The target was the tyrosine-protein kinase PtkA, with this sequence: MTGAPGNGADPTAPPVVLFDFDGTLADTIPLIVASFRHTVAEVVGHEVTDVEARSWIGHTLIDTFGQRYPARADELVTAYRAWNLAHHDELIRPVDGIPEVLDGLLAAGSRIGVVSSKSVHTVRRGLDAVGLAHDFEVLVGLESTTVHKPHAEPLLHAAHTLAVEPSDCVYVGDAVVDIRAAQAAGMRGIAVTWGAGTVAELRDAGAVDVVDTAGELLGILLRSA

The starting minibinder was: MTEFEKIYILYLWSFSQLKKEKPELSLQEKEDLVEDMLYYLSKHDLKKFEEYWQEYLEWKAEQ

Predicted starting complex, target first:
């Protein structure tokens, strides 16, 4: 780079960066694990391990409960949401360095959005709770599409709403479903290690770019090929 | 009783009442309405939150 910084449009920055919320923009893993374990124990009397509950993260609630407890799935969703809301402020945490990533992307002229398995309402409350008041141009949630991660549809929906091509987008997530959704959508996927997926799981899903810190994330995003 | 326990109970109660009062709404719409209302009250209007808790207790006493 020579001379003055790109005013509003750094050509090396990706045009669009889309983020998962849970385990990526916010540390919601303890809240989600506790919510799964409490509701399954309360509603069906089964004990779920931390490891098993973590493996469910990234899918919609109705897909998770519908697959495992089809006769009680709606009841489980309602109990989960009740418990999750009640303990939200106690258990949700910010991720160190994420505000700086978002600031850096916006300063470079990138547009940002969220693609999550949560409802849009729940994503907005989570963003507020961890102090992320940045200008997310699109929020794609549970109600935005009929087909969900690991399928491409939620990511393609975000790209269409922003009037960009999938190849203009990068998707950042923490779970296997995020990496698979990015691949299915034709987007570059970046995996972060501070959320649900282990490095081994993310690599096995085909993640090429795996980062351990928000600083590394910003570095790799602004080095876009 | 903790605020957490009140929120949990009020969610289930509110959702149950909304199912009766607005059967035409989807389950997702009902969930979103209950979450929005309780989140707002618990964060921004504790007086109305406590009044709502008392409404629940009165309702429960008549069951």
């Amino acid at each position: 780079m020579t001379g003055a910084p790109g005013n509003g449009a750094d050509p090396t920055a990706p045009p669009v960066v889309l983020f998962d919320f849970d385990g990526t923009l916010a540390d919601t893993i303890p809240l989600i694990v506790a919510s799964f374990r409490h509701t399954v124990a309360e509603v069906v009397g089964h004990e779920v391990t931390d490891v098993e509950a973590r493996s469910w993260i990234g899918h919609t609630l109705i897909d998770t409960f519908g697959q495992r407890y089809p006769a009680r799935a709606d009841e489980l969703v309602t109990a989960y949401r009740a418990w999750n809301l009640a303990h939200h402020d106690e258990l949700i945490r910010p991720v160190d360095g994420i505000p700086e990533v978002l600031d850096g992307l916006l300063a470079a002229g990138s547009r940002i959005g969220v693609v999550s398995s949560k409802s849009v309402h729940t994503v907005r409350r989570g963003l507020d709770a961890v102090g992320l008041a940045h200008d997310f141009e699109v929020l794609v949630g549970l109600e935005s599409t009929t087909v969900h991660k690991p399928h491409a549809e939620p990511l393609l929906h975000a790209a269409h709403t922003l009037a960009v091509e999938p190849s203009d987008c990068v998707y950042v997530g923490d779970a296997v479903v995020d990496i698979r959704a990015a691949q299915a959508a034709g987007m570059r996927g970046i995996a972060v290690t501070w959320g649900a997926g282990t490095v081994a799981e993310l690599r096995d899903a085909g993640a090429v770019d795996v980062v351990d810190t928000a600083g590394e994330l910003l570095g790799i995003l602004l080095r876009s090929a | 009783m903790t605020e957490f326990e009140k929120i949990y109970i009020l969610y289930l109660w509110s959702f149950s009442q909304l199912k009766k009062e607005k059967p035409e709404l989807s389950l997702q719409e009902k969930e979103d309405l209950v979450e929005d209302m309780l989140y707002y009250l618990s964060k921004h209007d504790l007086k109305k939150f406590e009044e709502y808790w008392q409404e629940y207790l009165e309702w429960k006493a008549e069951q």

All structures and binding effects described here were computed, and however plausible, none was measured.

The first candidate changed Y to L at position 8, in the binder's first helix, where tyrosine rested against target A82 and W83. It was predicted to bind more weakly than the starting design, which served as the reference until a candidate ranked above it. Leucine kept A82 but lost W83, and binder F4 and D36 lost their packing on target H87 and H121, respectively. The shorter side chain probably filled this site less well.

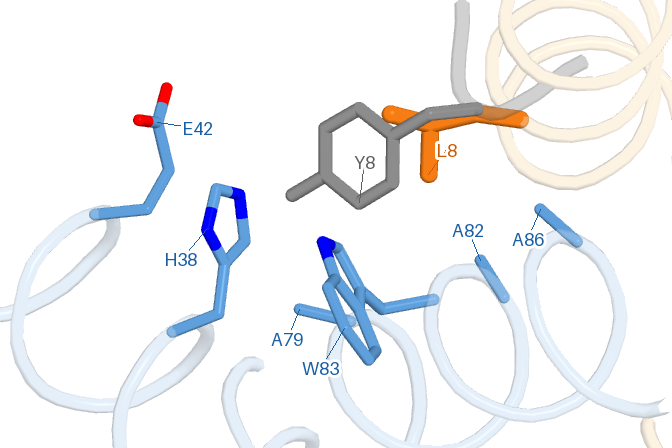
Y to L at position 8 near target A82 and W83, with the old side chain in gray, the new one in orange and target residues in blue. Dashes in these pictures mark polar contacts in a single prediction; only those that persist from model to model count as bonds in the text.

Next, L to N at position 12 was paired with K to N at position 43. The leucine had touched target A82, while the lysine, in the second helix, formed a salt bridge with target D89. The predicted effect was strongly negative, and no reliable binding arrangement emerged. Losing either the nonpolar contact or the charge pair could have been responsible.

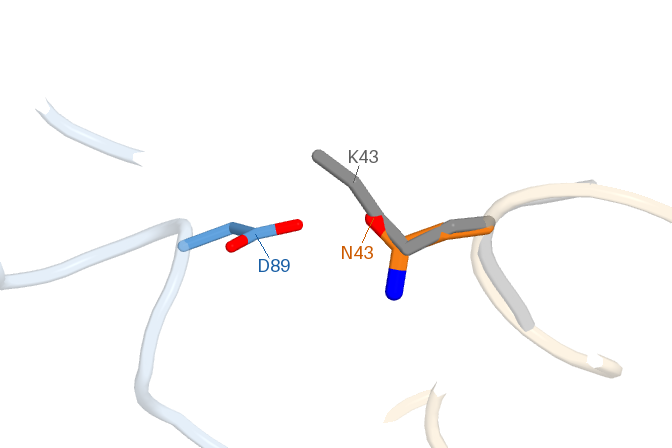
K to N at position 43 beside target D89, overlaid on the reference pose.

E to D at position 35 shortened a side chain that lay against target L85, hydrogen-bonded to T122 and formed a salt bridge with R125. Predicted binding was essentially unchanged, so the reference stayed. Aspartate gave up L85 and T122 but paired with both target R81 and R125, a trade that may have balanced out.

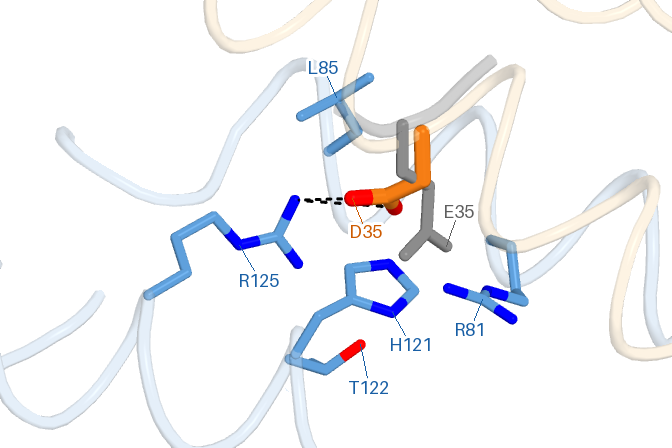
E to D at position 35 among target R81, L85, T122 and R125.

Y to F at position 8 removed the hydroxyl from the ring lying on target A82 and W83. This candidate was predicted to bind far more weakly and could not be placed with confidence. The tyrosine had shown no hydrogen bond to the target, so its contacts did not explain the loss.

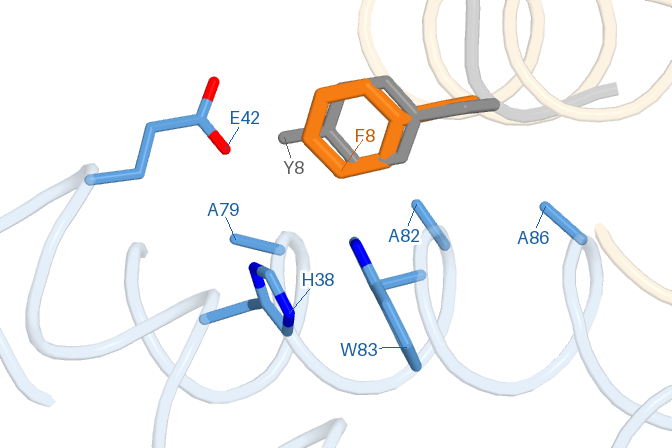
Y to F at position 8, with target H38, E42, A82 and W83.

Another candidate combined L to M at position 38 with Y to F at position 39. Both original residues touched target L85, and the tyrosine also met R125. Together the mutations had a negative predicted effect. Phenylalanine preserved the ring's contacts, but methionine only grazed L85, and binder K43 lost its packing against target D89. Looser packing along this end of the helix was a plausible cause, though neither mutation was tested alone.

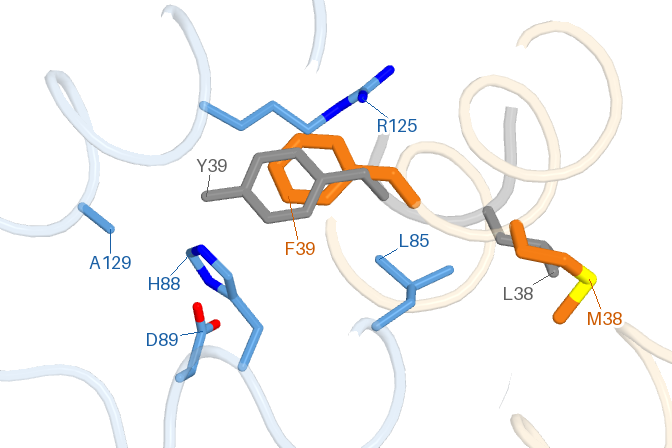
L to M at position 38 and Y to F at position 39, near target L85, D89 and R125.

Y to K at position 11 replaced a ring that spanned target T78, R81, A82 and L85. The candidate was expected to bind much more weakly, and its position on the target was uncertain. Lysine probably could not cover the same broad surface, and its positive charge may have been unwelcome near R81.

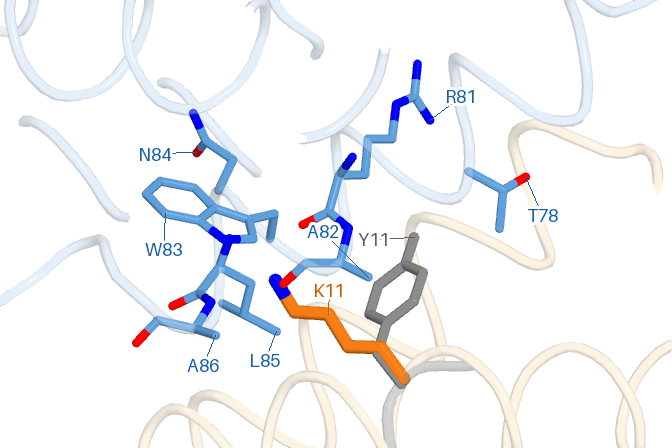
Y to K at position 11, overlaid on the reference pose with target T78, R81, A82 and L85.

F to H at position 15 put a smaller, more polar ring where phenylalanine leaned on target T78. The predicted effect was neutral, and the mutation was not kept. Histidine still met T78, while binder L27 picked up target V77. Either ring apparently suited the partly polar threonine.

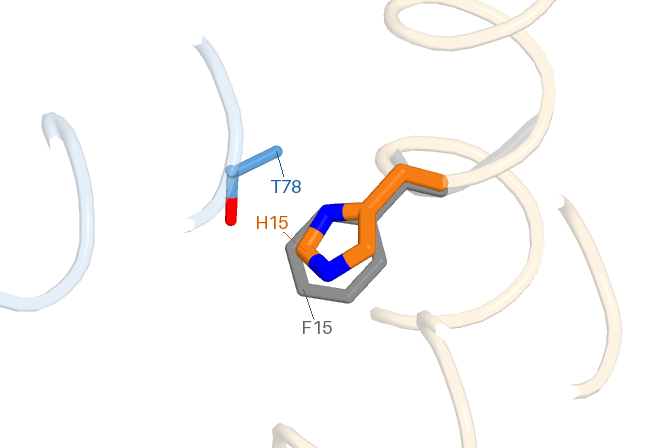
F to H at position 15 beside target T78.

K to S at position 43 exchanged the binder's charged partner for target D89 for a short, neutral residue. The resulting design was predicted to bind more weakly, with no dependable pose. Serine lacks both the reach and the charge of lysine, so this single mutation suggested that the salt bridge mattered.

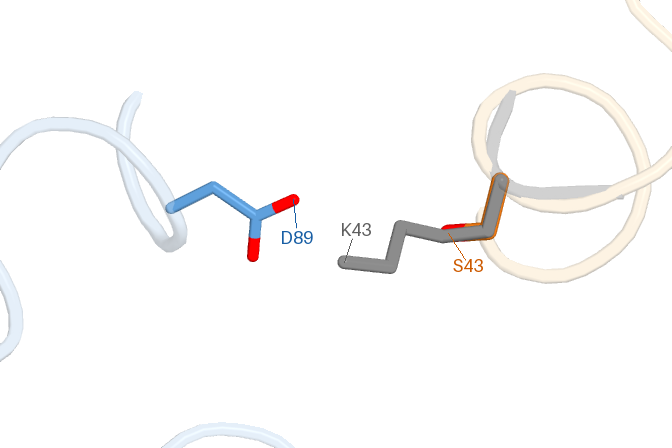
K to S at position 43, overlaid on the reference pose next to target D89.

I to V at position 7 came together with Y to A at position 8. Isoleucine had contacted target L85 and A86, and tyrosine the nearby A82 and W83. A large negative effect was predicted, and the complex could not be modelled reliably. Trimming both side chains likely removed too much packing surface, although their shares could not be separated.

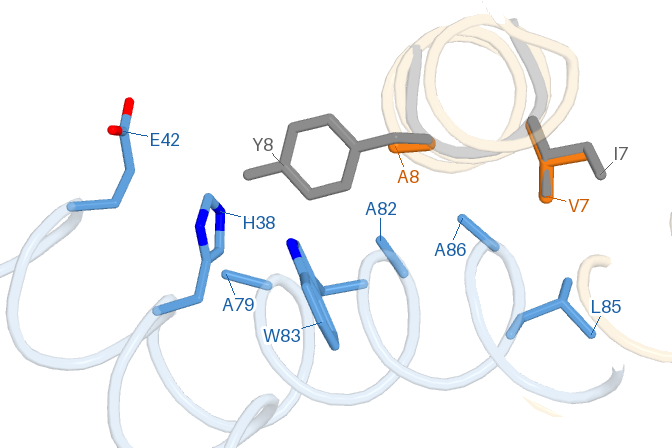
I to V at position 7 and Y to A at position 8, overlaid on the reference pose with target A82, W83, L85 and A86.

F to A at position 4 removed a ring near the binder's N terminus that touched target H87 and E90. This candidate was predicted to bind far more tightly and became the reference. Alanine kept H87, left E90 and gained target A86. The small, helix-friendly residue may have let the first helix settle more comfortably, though the contacts alone hardly accounted for so large a gain.

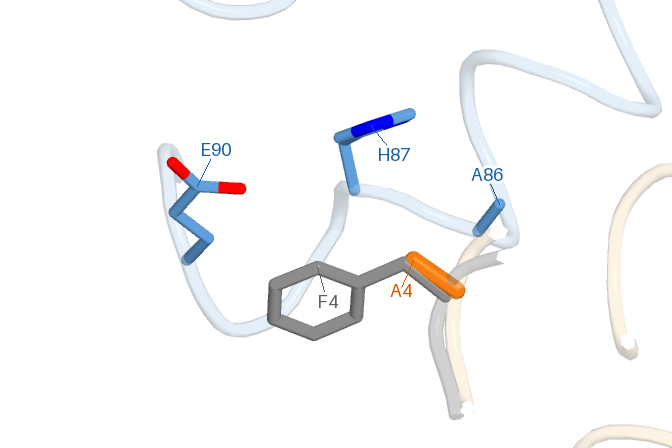
F to A at position 4 near target A86, H87 and E90.

On that background, D to E at position 36 lengthened a residue that hydrogen-bonded to target H121 and formed a salt bridge with R125. The prediction hardly moved, and aspartate was retained. Glutamate simply rested against H121, suggesting that those polar interactions brought little net benefit here.

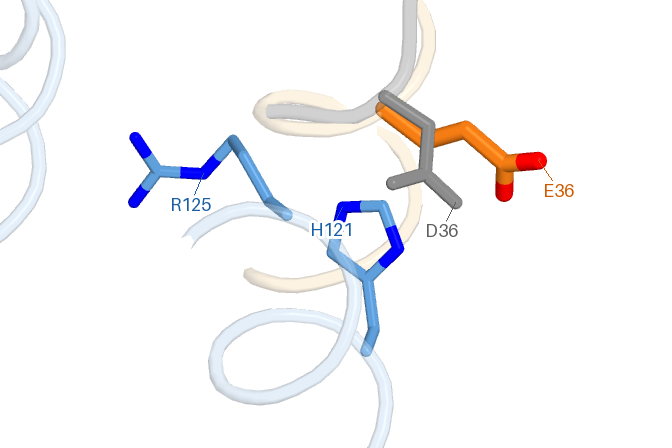
D to E at position 36, with target H121 and R125.

The next candidate joined E to G at position 31 with E to D at position 35. In the reference, binder E31 hydrogen-bonded to target T78 and lay against T78 and R81, while binder E35 now paired with target R81 and touched L85. The predicted effect was positive, and both mutations entered the reference. Glycine scarcely reached R81, whereas aspartate bridged target R81 and R125, touched L85 and hydrogen-bonded to H121. Binder L27 gained target V77, and binder D36 lost its salt bridge to R125. Removing the side chain at 31 may have let the second helix shift toward these partners. However, aspartate alone had been neutral in the starting design and glycine was never tried alone, so neither could take the credit.

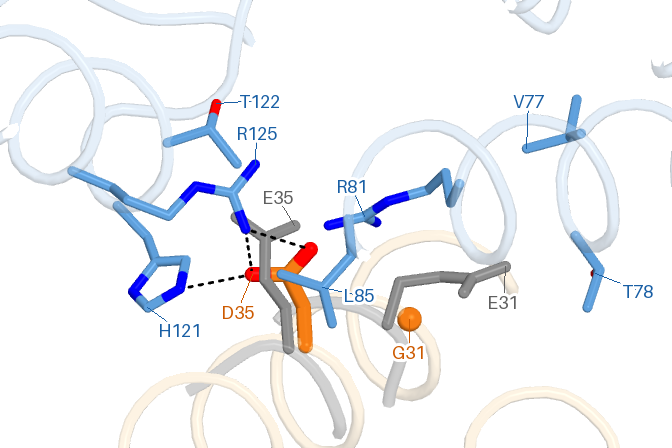
E to G at position 31 and E to D at position 35, among target T78, R81, L85, H121 and R125.

Y to E at position 8 was then combined with D to H at position 32. The tyrosine still sat on target A82 and W83, and the aspartate by now formed a salt bridge with target R81. This design was predicted to bind much more weakly, and its pose remained unresolved. A charge on the nonpolar patch, the loss of the salt bridge, or both could have caused the drop.

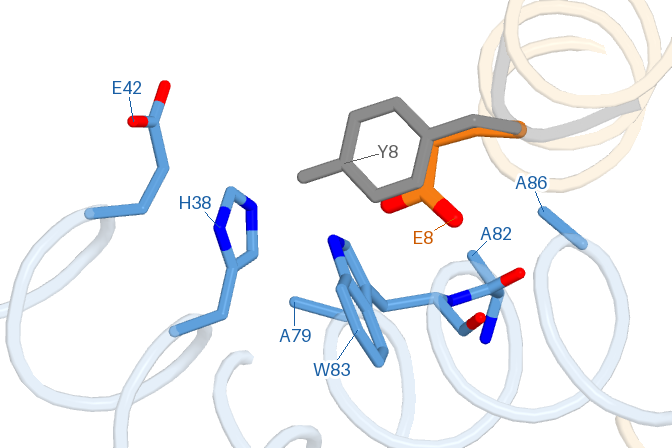
Y to E at position 8, overlaid on the reference pose near target E42, A82 and W83.

Y to T at position 39 substituted a small polar residue for the ring covering target L85 and R125. No appreciable change in binding was predicted, and tyrosine stayed. Threonine lost L85 but touched and hydrogen-bonded to R125, while binder Q28 gained a backbone hydrogen bond with target R81. These polar contacts perhaps offset the lost packing.

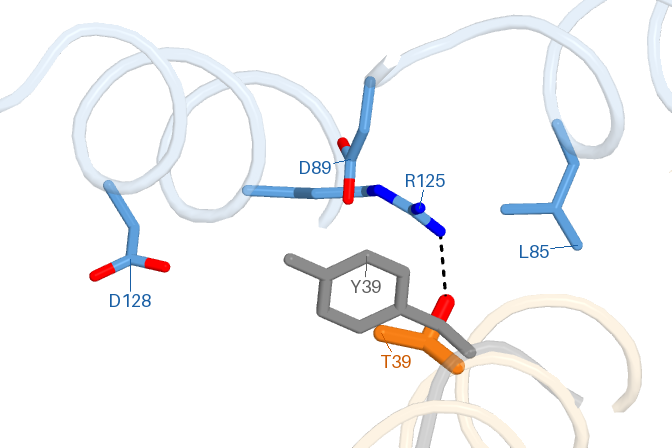
Y to T at position 39, with target L85, D89, R125 and D128.

D to E at position 36 was tried again, now in a reference whose D36 only leaned against target H121. The candidate was predicted to bind more tightly and became the new reference. Glutamate kept that contact and added a backbone hydrogen bond with H121, against which binder D35 now also packed. Meanwhile binder Y11 lost target L85, and binder D32 came near the similarly charged target E143. A better fit around H121 apparently outweighed those costs. Since the same mutation had been neutral earlier, its value probably depended on the changes at positions 31 and 35.

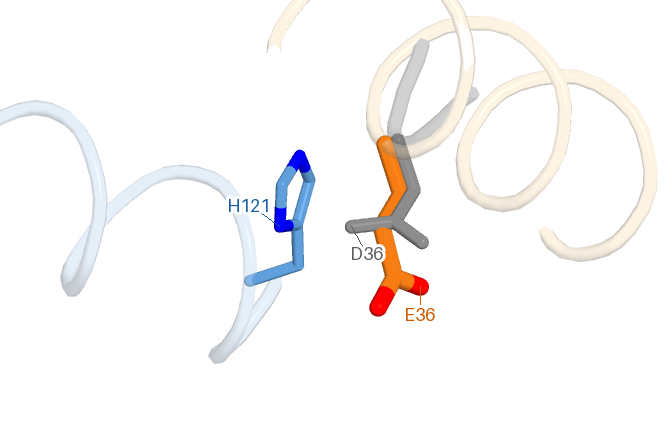
D to E at position 36 beside target H121.

Y to F at position 8 also recurred, with the tyrosine still against target A82 and W83. The predicted effect was negligible, and the reference was unchanged. Phenylalanine held both contacts, so the hydroxyl seemed dispensable in this background. The mutations accumulated since the start may have made the interface more tolerant.

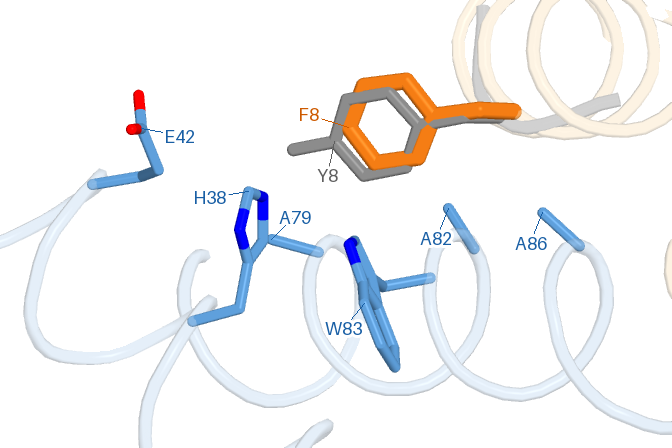
Y to F at position 8 among target E42, A79, A82 and W83.

L to F at position 12 was coupled with K to E at position 43. Leucine touched target T78 and A82, and lysine maintained its salt bridge with target D89. The predicted effect was negative, so neither was kept. Phenylalanine added target A79 to the leucine's contacts, binder Y8 gained a hydrogen bond to target E42, and binder D32 was no longer close to target E143. Glutamate, however, placed a negative charge beside D89. That reversal was the likelier liability, in keeping with the serine result, but a cost from the larger ring could not be excluded.

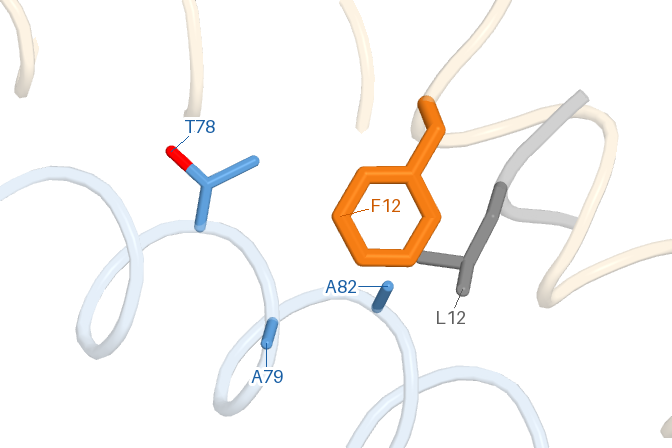
L to F at position 12 near target T78, A79 and A82.

The best design overall carried F to A at position 4, E to G at position 31, E to D at position 35 and D to E at position 36. It was predicted to bind far more tightly than the start, with a confidently modelled interface.

Its sequence was: MTEAEKIYILYLWSFSQLKKEKPELSLQEKGDLVDEMLYYLSKHDLKKFEEYWQEYLEWKAEQ

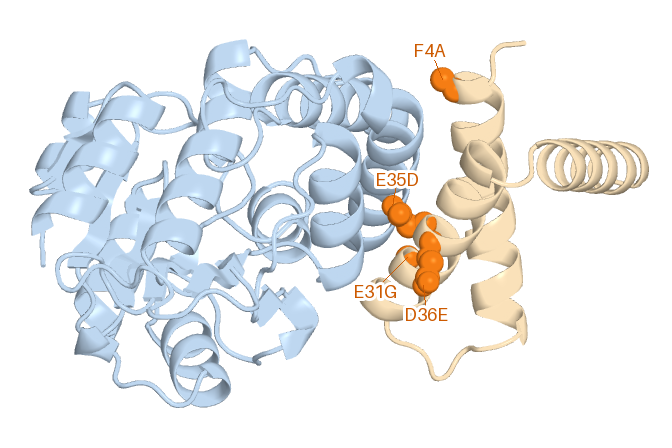
The whole final complex, with the target in pale blue, the binder in pale orange and side chains that differ from the start as orange spheres.

Overall, the predictions favored a largely nonpolar first helix laid along target T78 to A86. On the binder, that meant alanine rather than a bulky ring at position 4, an aromatic residue at 8 against target A82 and W83, and tyrosine rather than lysine at 11. Tyrosine was the safer choice at 8, since phenylalanine was tolerated only in the later background. Binder I7, L12 and L38 supplied further nonpolar packing, although each was changed only alongside another mutation. Positions 15 and 39 were more permissive, accepting histidine and threonine, respectively.

Along the second helix, the predictions favored complementary charge: aspartate at 35 between target R81 and R125, accompanied by glycine at 31, and lysine at 43 opposite target D89. With that pair at 31 and 35 in place, glutamate was preferred at 36 beside target H121, and binder D32 also paired with target R81. The changes to avoid were smaller or charged replacements for the rings at 8 and 11, and removal or reversal of the positive charge at 43.